# Designing a minibinder against a Photobacterium antitoxin domain

The target is an antitoxin Xre/MbcA/ParS-like toxin-binding domain-containing protein from Photobacterium. The sequence used here may represent just one domain of it.

Target sequence: MDKQQVPDALYDDALAYFGDRERADDWLHTENIALGLVSPASLCKSEAGRAEVKELLRRLKAGDSI

The binder is a 90-residue minibinder that starts as: SAEEAFTALIKRALKEVIRTIKKYVKKKGGENAEKYIRILDFLMRFLEENPKVSREEFKEIVFILMKIASDYGMPDVLEQLNIVLEMLEA

Predicted complex (target, then binder):
């Protein structure tokens, strides 16, 4: 169900970052303040939304930590 | 009002963060897991039961969550918490 809203490439990107399917699934379907309190999966309906999710993942992969 | 909307926004963001942290703490376990779950449950109830939460109270919650998220290696959550902290400081 949930995978039908997220392109395989983006799902694979999230999975690669988190290293854990449950964690990646949760992140993809949880409202995120970095995205204005919408889930990454909900943004994947549009090309612009997918770009936003890709950019957030890129930022996380670049080692953004506190 | 704008103040009520701001409070609701921060609460909503923090509740999602609490839920995310709790799920991972339960999955991963560890010697602190039961203690952290109790803390996360208290924070969830506090946010649900108190219509008025001060900026200082929100910041205290943010710092507690940052400590737990750091202990469990959740940098994506730490980023969200930093955004909330910046909003509280604005």
């Amino acid at each position: 169900m949930d995978k039908q809203q997220v392109p395989d490439a983006l799902y694979d990107d999230a999975l690669a970052y988190f290293g854990d399917r449950e964690r990646a699934d949760d992140w993809l379907h949880t409202e995120n303040i970095a995205l204005g309190l919408v889930s990454p999966a909900s943004l994947c309906k549009s090309e612009a939304g997918r770009a936003e999710v890709k950019e957030l993942l890129r930022r996380l992969k670049a080692g953004d930590s506190i | 009002s704008a103040e009520e909307a701001f409070t609701a926004l921060i609460k909503r963001a923090l509740k999602e963060v609490i839920r995310t942290i709790k799920k991972y703490v339960k999955k991963k376990g560890g010697e602190n897991a039961e203690k952290y779950i109790r803390i996360l449950d208290f924070l969830m109830r506090f946010l649900e039961e108190n219509p008025k939460v001060s900026r200082e109270e929100f910041k205290e919650i943010v710092f507690i969550l940052m400590k737990i998220a750091s202990d469990y290696g959740m940098p994506d959550v730490l980023e969200q918490l930093n955004i909330v902290l910046e909003m509280l400081e604005a």

The site on the target has three parts. One is a charged patch made of Asp20, Glu22, Arg23 and Asp26. Another is a loop that presents Thr30, Glu31 and Asn32, followed by the nonpolar Ile33, Ala34 and Leu37. The third is a group of helical residues that includes Phe18, Trp27, Leu56, Arg59 and Leu60. The binder faces this surface with its helices 1 and 4.

Each variant is compared with the baseline, meaning the best design up to that point. All structures and outcomes here are computed predictions, and none comes from an assay.

## Glu79 to Tyr

Following the mutation of Glu79 to Tyr in binder helix 4, the target is predicted to be bound far better than by the starting design. Glutamate here forms a salt bridge with target Arg59. Tyrosine gives that up and lies against target Ala34, Leu56, Leu60, Asp64 and Ser65.

The alanine and leucines offer a nonpolar surface that suits an aromatic ring, and covering it is probably worth more than the lost charge pair. Tyr79 joins the baseline.

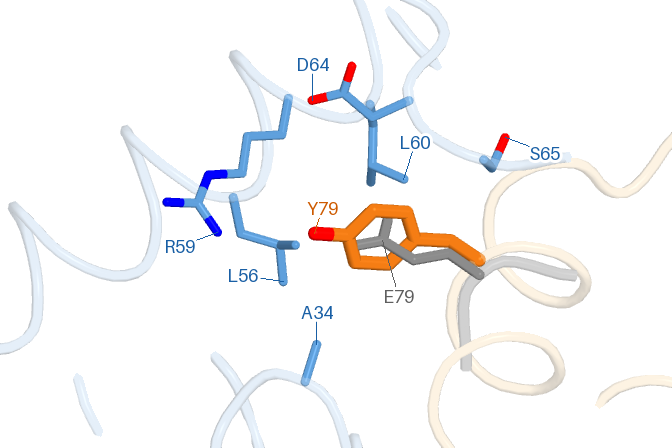
Binder Glu79 (gray) to Tyr (orange), with target Ala34, Leu56, Arg59, Leu60, Asp64 and Ser65 in blue. Here and below, any dashes link polar atoms that lie close in one sampled model; the text follows the consensus of the predictions, so the two can differ.

## Gln80 to Thr

Swapped into the baseline, Gln80 to Thr severely impairs predicted binding. From helix 4, the glutamine rests against target Asn32 and Ile33 and makes a hydrogen bond to the Ile33 backbone. Threonine only grazes those residues, and the hydrogen bond is gone. Its short, branched side chain probably cannot carry a polar group far enough to meet the loop. The baseline keeps Gln80.

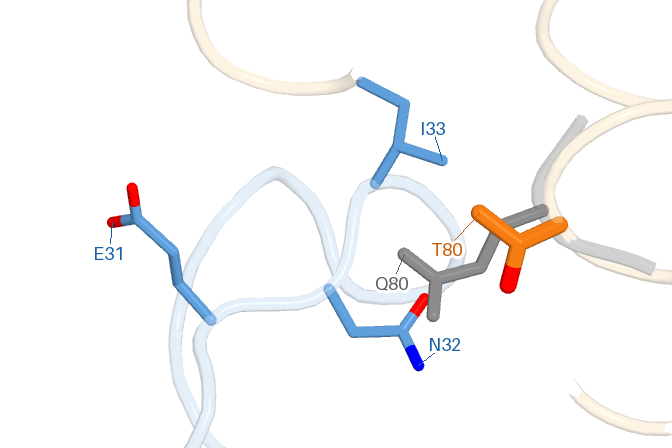
Binder Gln80 to Thr, beside target Glu31, Asn32 and Ile33.

## Tyr24 to Lys

The short version for Tyr24 to Lys, in binder helix 1: likely much worse binding. The tyrosine lies against target Arg23, a common pairing because an aromatic ring interacts well with arginine's flat, charged end. The lysine variant cannot be placed reliably on the target, so its contacts are unknown. It plausibly suffers both from losing the ring and from bringing two positive charges together. Tyr24 stays.

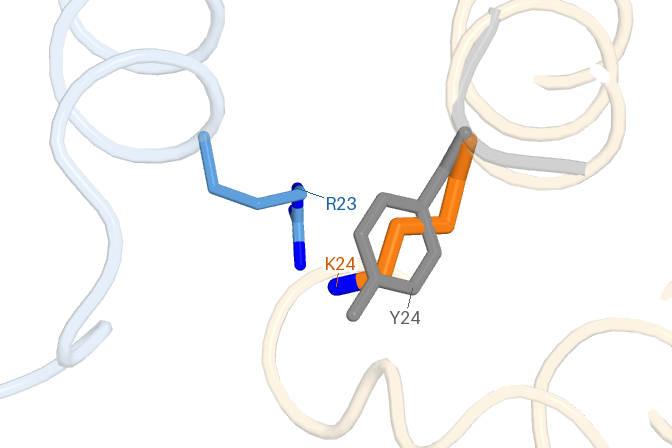
Binder Tyr24 to Lys, overlaid on the baseline pose near target Arg23.

## Pro75 to Gln

The Pro75 to Gln variant shows essentially unchanged binding in the prediction. This helix 4 proline only brushes target Tyr17 and Ser65, and glutamine makes equally faint contact with Tyr17 and Leu60. When two such different side chains fare alike and neither engages the target, the position probably contributes little to the interface. The mutation is not carried forward.

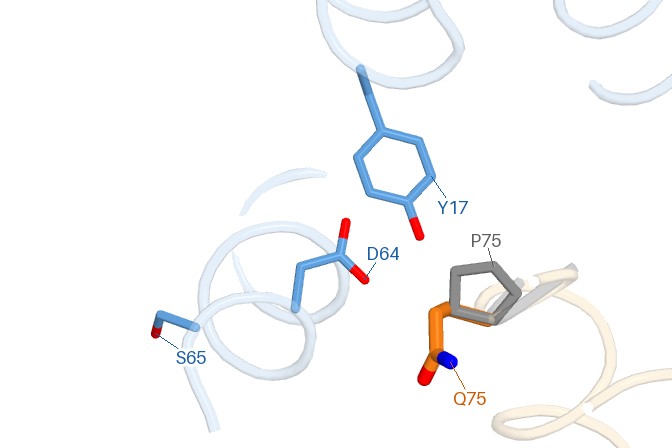
Binder Pro75 to Gln, with target Tyr17, Asp64 and Ser65.

## Arg12 to Met

Predicted affinity for the Arg12 to Met variant goes down. In binder helix 1, the arginine does two jobs: it pairs with the charge of target Glu31 and leans on target Leu37. Methionine, also long and flexible, preserves the Leu37 contact but cannot form a salt bridge. This suggests that arginine's polar tip adds something that packing alone does not supply. Arg12 is retained.

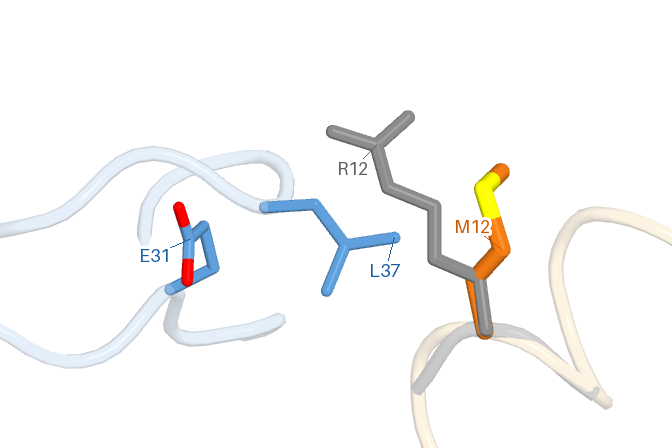
Binder Arg12 to Met, between target Glu31 and Leu37.

## Gln80 to Met

With Gln80 mutated to Met, the target is expected to be bound far more weakly than by the baseline. The modelled complex is too uncertain to show what replaces the glutamine's contacts with target Asn32 and Ile33.

Methionine has roughly the reach of glutamine but lacks the amide that bonds to the Ile33 backbone. Taken with the threonine variant, this suggests that the position needs both length and a hydrogen-bonding group. Gln80 stays.

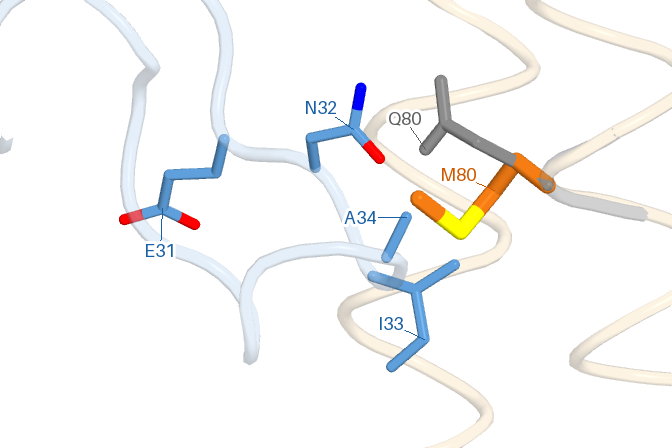
Binder Gln80 to Met, overlaid on the baseline pose with target Glu31, Asn32, Ile33 and Ala34.

## Arg12 to Ile

Introduced into the baseline, Arg12 to Ile sharply weakens predicted binding. No dependable arrangement of the two proteins emerges, so we cannot tell whether the contact with target Leu37 survives. Like methionine, isoleucine has no charge to offer target Glu31. It is also shorter and branches close to the backbone, which may explain the larger penalty. The baseline keeps its arginine.

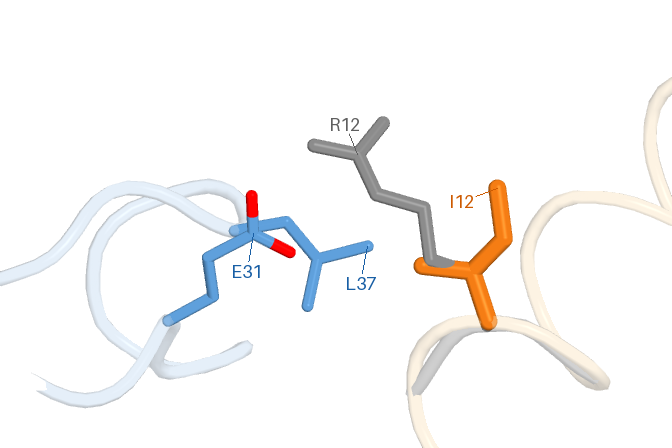
Binder Arg12 to Ile, superimposed on the baseline pose with target Glu31 and Leu37.

## Tyr79 to Lys

In brief, Tyr79 to Lys likely means far worse binding. The mutation removes the ring that covers target Ala34, Leu56 and Leu60, and the binder's position on the target becomes uncertain. A flexible, charged chain is probably a poor cover for that nonpolar surface, and nearby target Arg59 may repel it. Tyr79 remains.

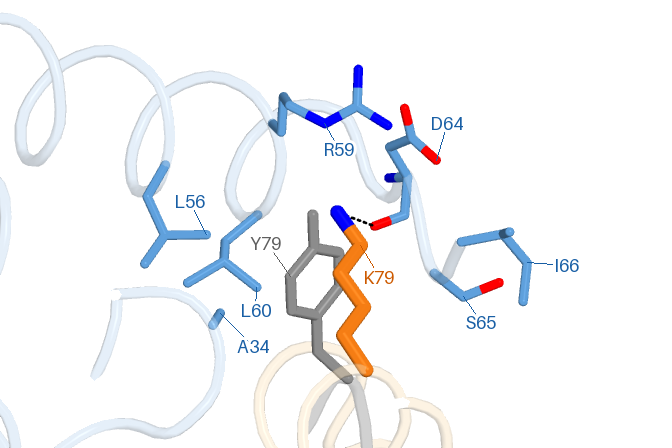
Binder Tyr79 to Lys, with target residues including Ala34, Leu56, Arg59 and Leu60.

## Tyr24 to Asp

The Tyr24 to Asp variant shows much poorer predicted binding. On charge alone, aspartate looks like a good partner for target Arg23, which the tyrosine contacts, yet the variant yields no trustworthy model of the complex. Since a positive and a negative replacement both fare badly, the useful property is probably tyrosine's bulk or its aromatic face. Tyr24 is kept.

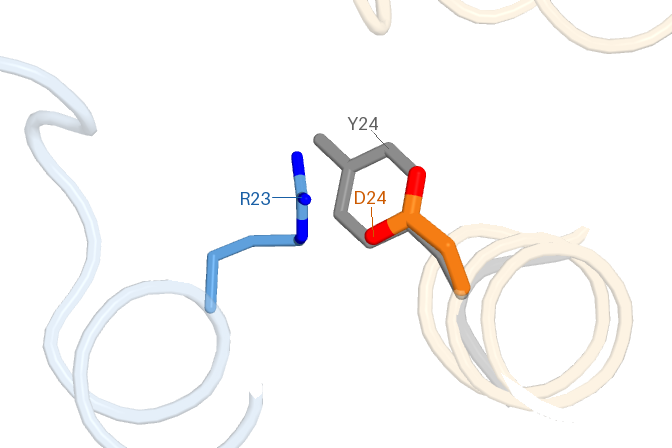
Binder Tyr24 to Asp, superimposed on the baseline pose beside target Arg23.

## Glu16 to Ile

Predicted affinity for the Glu16 to Ile variant goes up. In the baseline, this helix 1 glutamate sits close to target Glu31, putting two negative charges side by side. Isoleucine is neutral and settles against that same residue.

The gain probably reflects relief of repulsion, the new packing, or both. Notice that a charged target residue can have a nonpolar partner, since part of its side chain is hydrocarbon. Ile16 joins Tyr79 in the baseline.

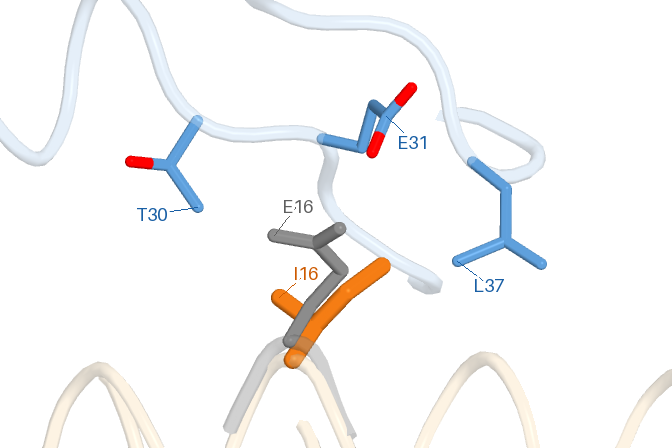
Binder Glu16 to Ile, with target Thr30, Glu31 and Leu37.

## Tyr79 to Phe

Following Tyr79 to Phe, the target is predicted to be bound about as well as by the baseline. In the current baseline, tyrosine contacts target Ala34, Leu56 and Leu60. Phenylalanine keeps these partners and also meets Arg59, Asp64 and Ile66, with no evident benefit. The two side chains differ only by a hydroxyl, so the shared ring appears to do the work. Tyr79 is carried forward.

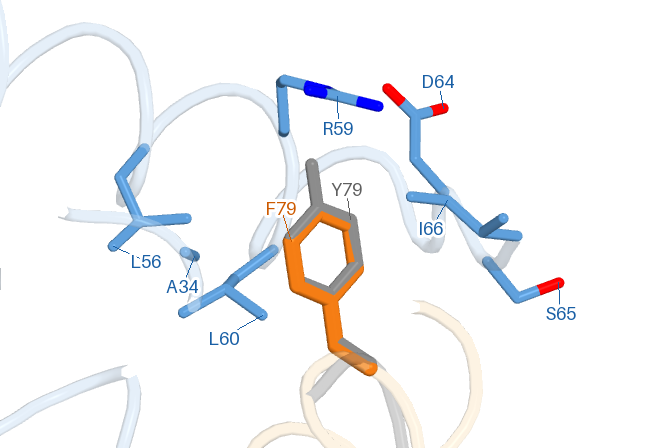
Binder Tyr79 to Phe, among target Ala34, Leu56, Arg59, Leu60, Asp64, Ser65 and Ile66.

## Lys27 to Gln

Swapped into the baseline, Lys27 to Gln does not appreciably alter predicted binding. This helix 1 lysine forms salt bridges with target Asp20 and Glu22 and lies against Glu22. Glutamine replaces all that with a hydrogen bond to Asp20. Salt bridges near a protein surface often give little net benefit because water competes for the charges, which may be why the trade is even. The mutation is not adopted.

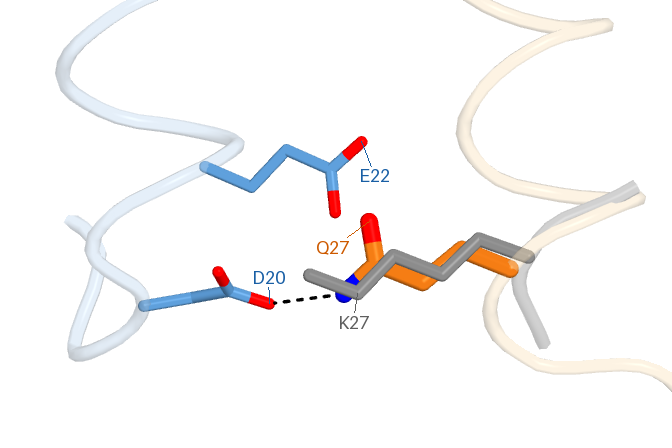
Binder Lys27 to Gln, facing target Asp20 and Glu22.

## Asp76 to Leu

The short version for Asp76 to Leu: binding is predicted to be far worse. From helix 4, the aspartate nestles against target Phe18, Trp27 and Leu60 while forming a salt bridge with target Arg23. Those nonpolar neighbours might seem to invite leucine, but the variant has no reliable placement on the target.

A reasonable inference is that the charge pair matters especially here, where its surroundings may shelter it from water. Leucine's extra bulk could also be a problem. Asp76 stays.

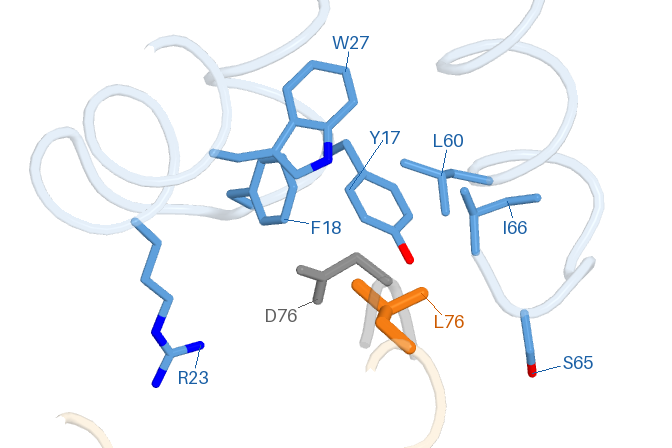
Binder Asp76 to Leu, with target residues including Phe18, Arg23, Trp27 and Leu60.

## Lys27 to Arg

The Lys27 to Arg variant shows better modelled binding. Arginine makes the same salt bridges as lysine, to target Asp20 and Glu22, and likewise rests on Glu22, so the contacts alone do not explain the gain. Its broad guanidinium group can donate hydrogen bonds in several directions and may span the two carboxylates more comfortably. Arg27 enters the baseline alongside Ile16 and Tyr79.

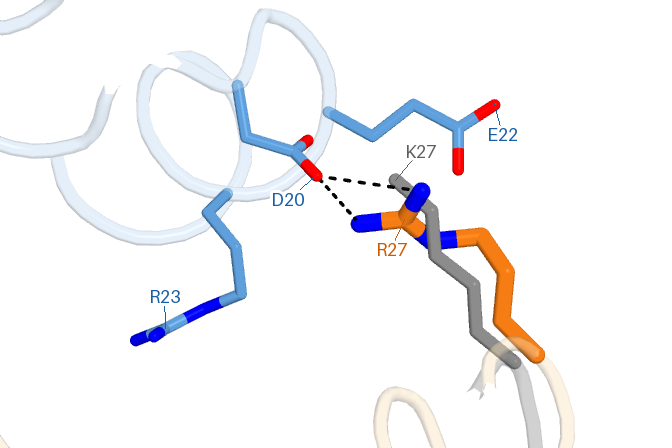
Binder Lys27 to Arg, with target Asp20, Glu22 and Arg23.

## Met74 to Phe

Predicted affinity for the Met74 to Phe variant falls. The methionine sits in a binder loop and only skims target Arg23, whereas phenylalanine presses against it. Contacts also change elsewhere: binder Ala13 loses its packing with target Ile33, and binder Arg27 exchanges its salt bridge to target Asp20 for one to Asp26. The ring may gain its local contact at the price of shifting the wider interface. Met74 is retained.

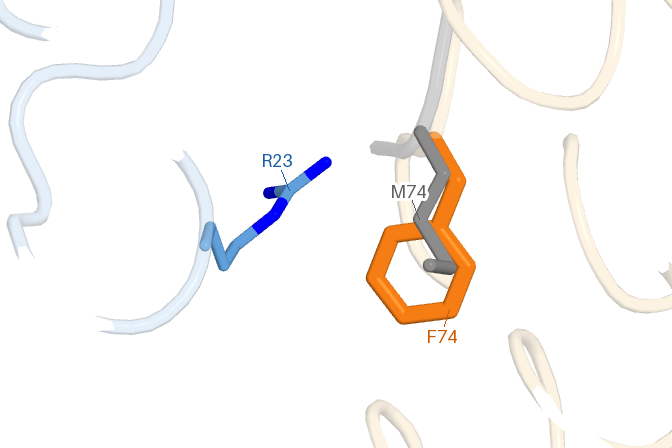
Binder Met74 to Phe, next to target Arg23.

## Met74 to Thr

After Met74 is mutated to Thr, the target is expected to be bound less well than by the baseline. Both side chains make only glancing contact with target Arg23, so the contacts offer no explanation. Because a larger and a smaller replacement each lose ground, methionine may help shape the binder's own loop, close to its Asp76. The baseline keeps Met74.

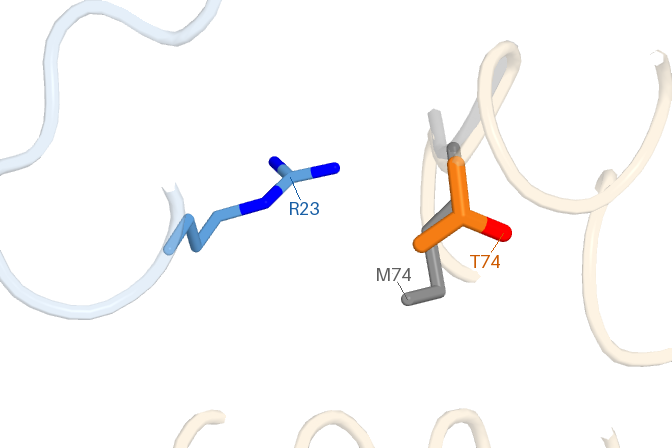
Binder Met74 to Thr, next to target Arg23.

## The resulting design

The best design overall carries Glu16 to Ile, Lys27 to Arg and Glu79 to Tyr. It is predicted to bind far better than the starting design, and its interface is modelled with confidence.

Final sequence: SAEEAFTALIKRALKIVIRTIKKYVKRKGGENAEKYIRILDFLMRFLEENPKVSREEFKEIVFILMKIASDYGMPDVLYQLNIVLEMLEA

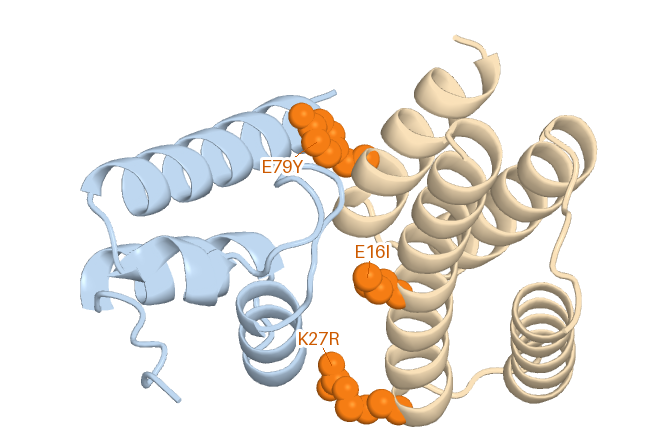
The final complex, with the target in pale blue, the binder in pale orange, and binder Ile16, Arg27 and Tyr79 as orange spheres.

## What this target wants from a binder

On binder helix 4, the predictions favor an aromatic ring at position 79, either Tyr or Phe, over target Ala34, Leu56 and Leu60. They also favor two specific polar residues: Asp76 to pair with target Arg23, and Gln80 to reach the backbone of target Ile33.

On helix 1, they favor Tyr24 against target Arg23, Arg27 toward target Asp20 and Glu22, and a neutral Ile16 beside target Glu31. Arginine is preferred at position 12, although in the final model it packs against target Leu37 and bonds to that residue's backbone instead of pairing with Glu31. Binder Leu9, Ala13, Ile83 and Met87 add nonpolar contact with the target loop, and binder Lys23 pairs with target Asp26, but no variant tests these positions.

The predictions argue against Glu or Lys at binder position 79, a charge in place of the ring at 24, an acid at 16, and nonpolar substitutes at 12, 76 or 80. Even a faintly contacting position can matter: binder position 75 accepts Pro or Gln, but position 74 is best left as Met among the residues tried.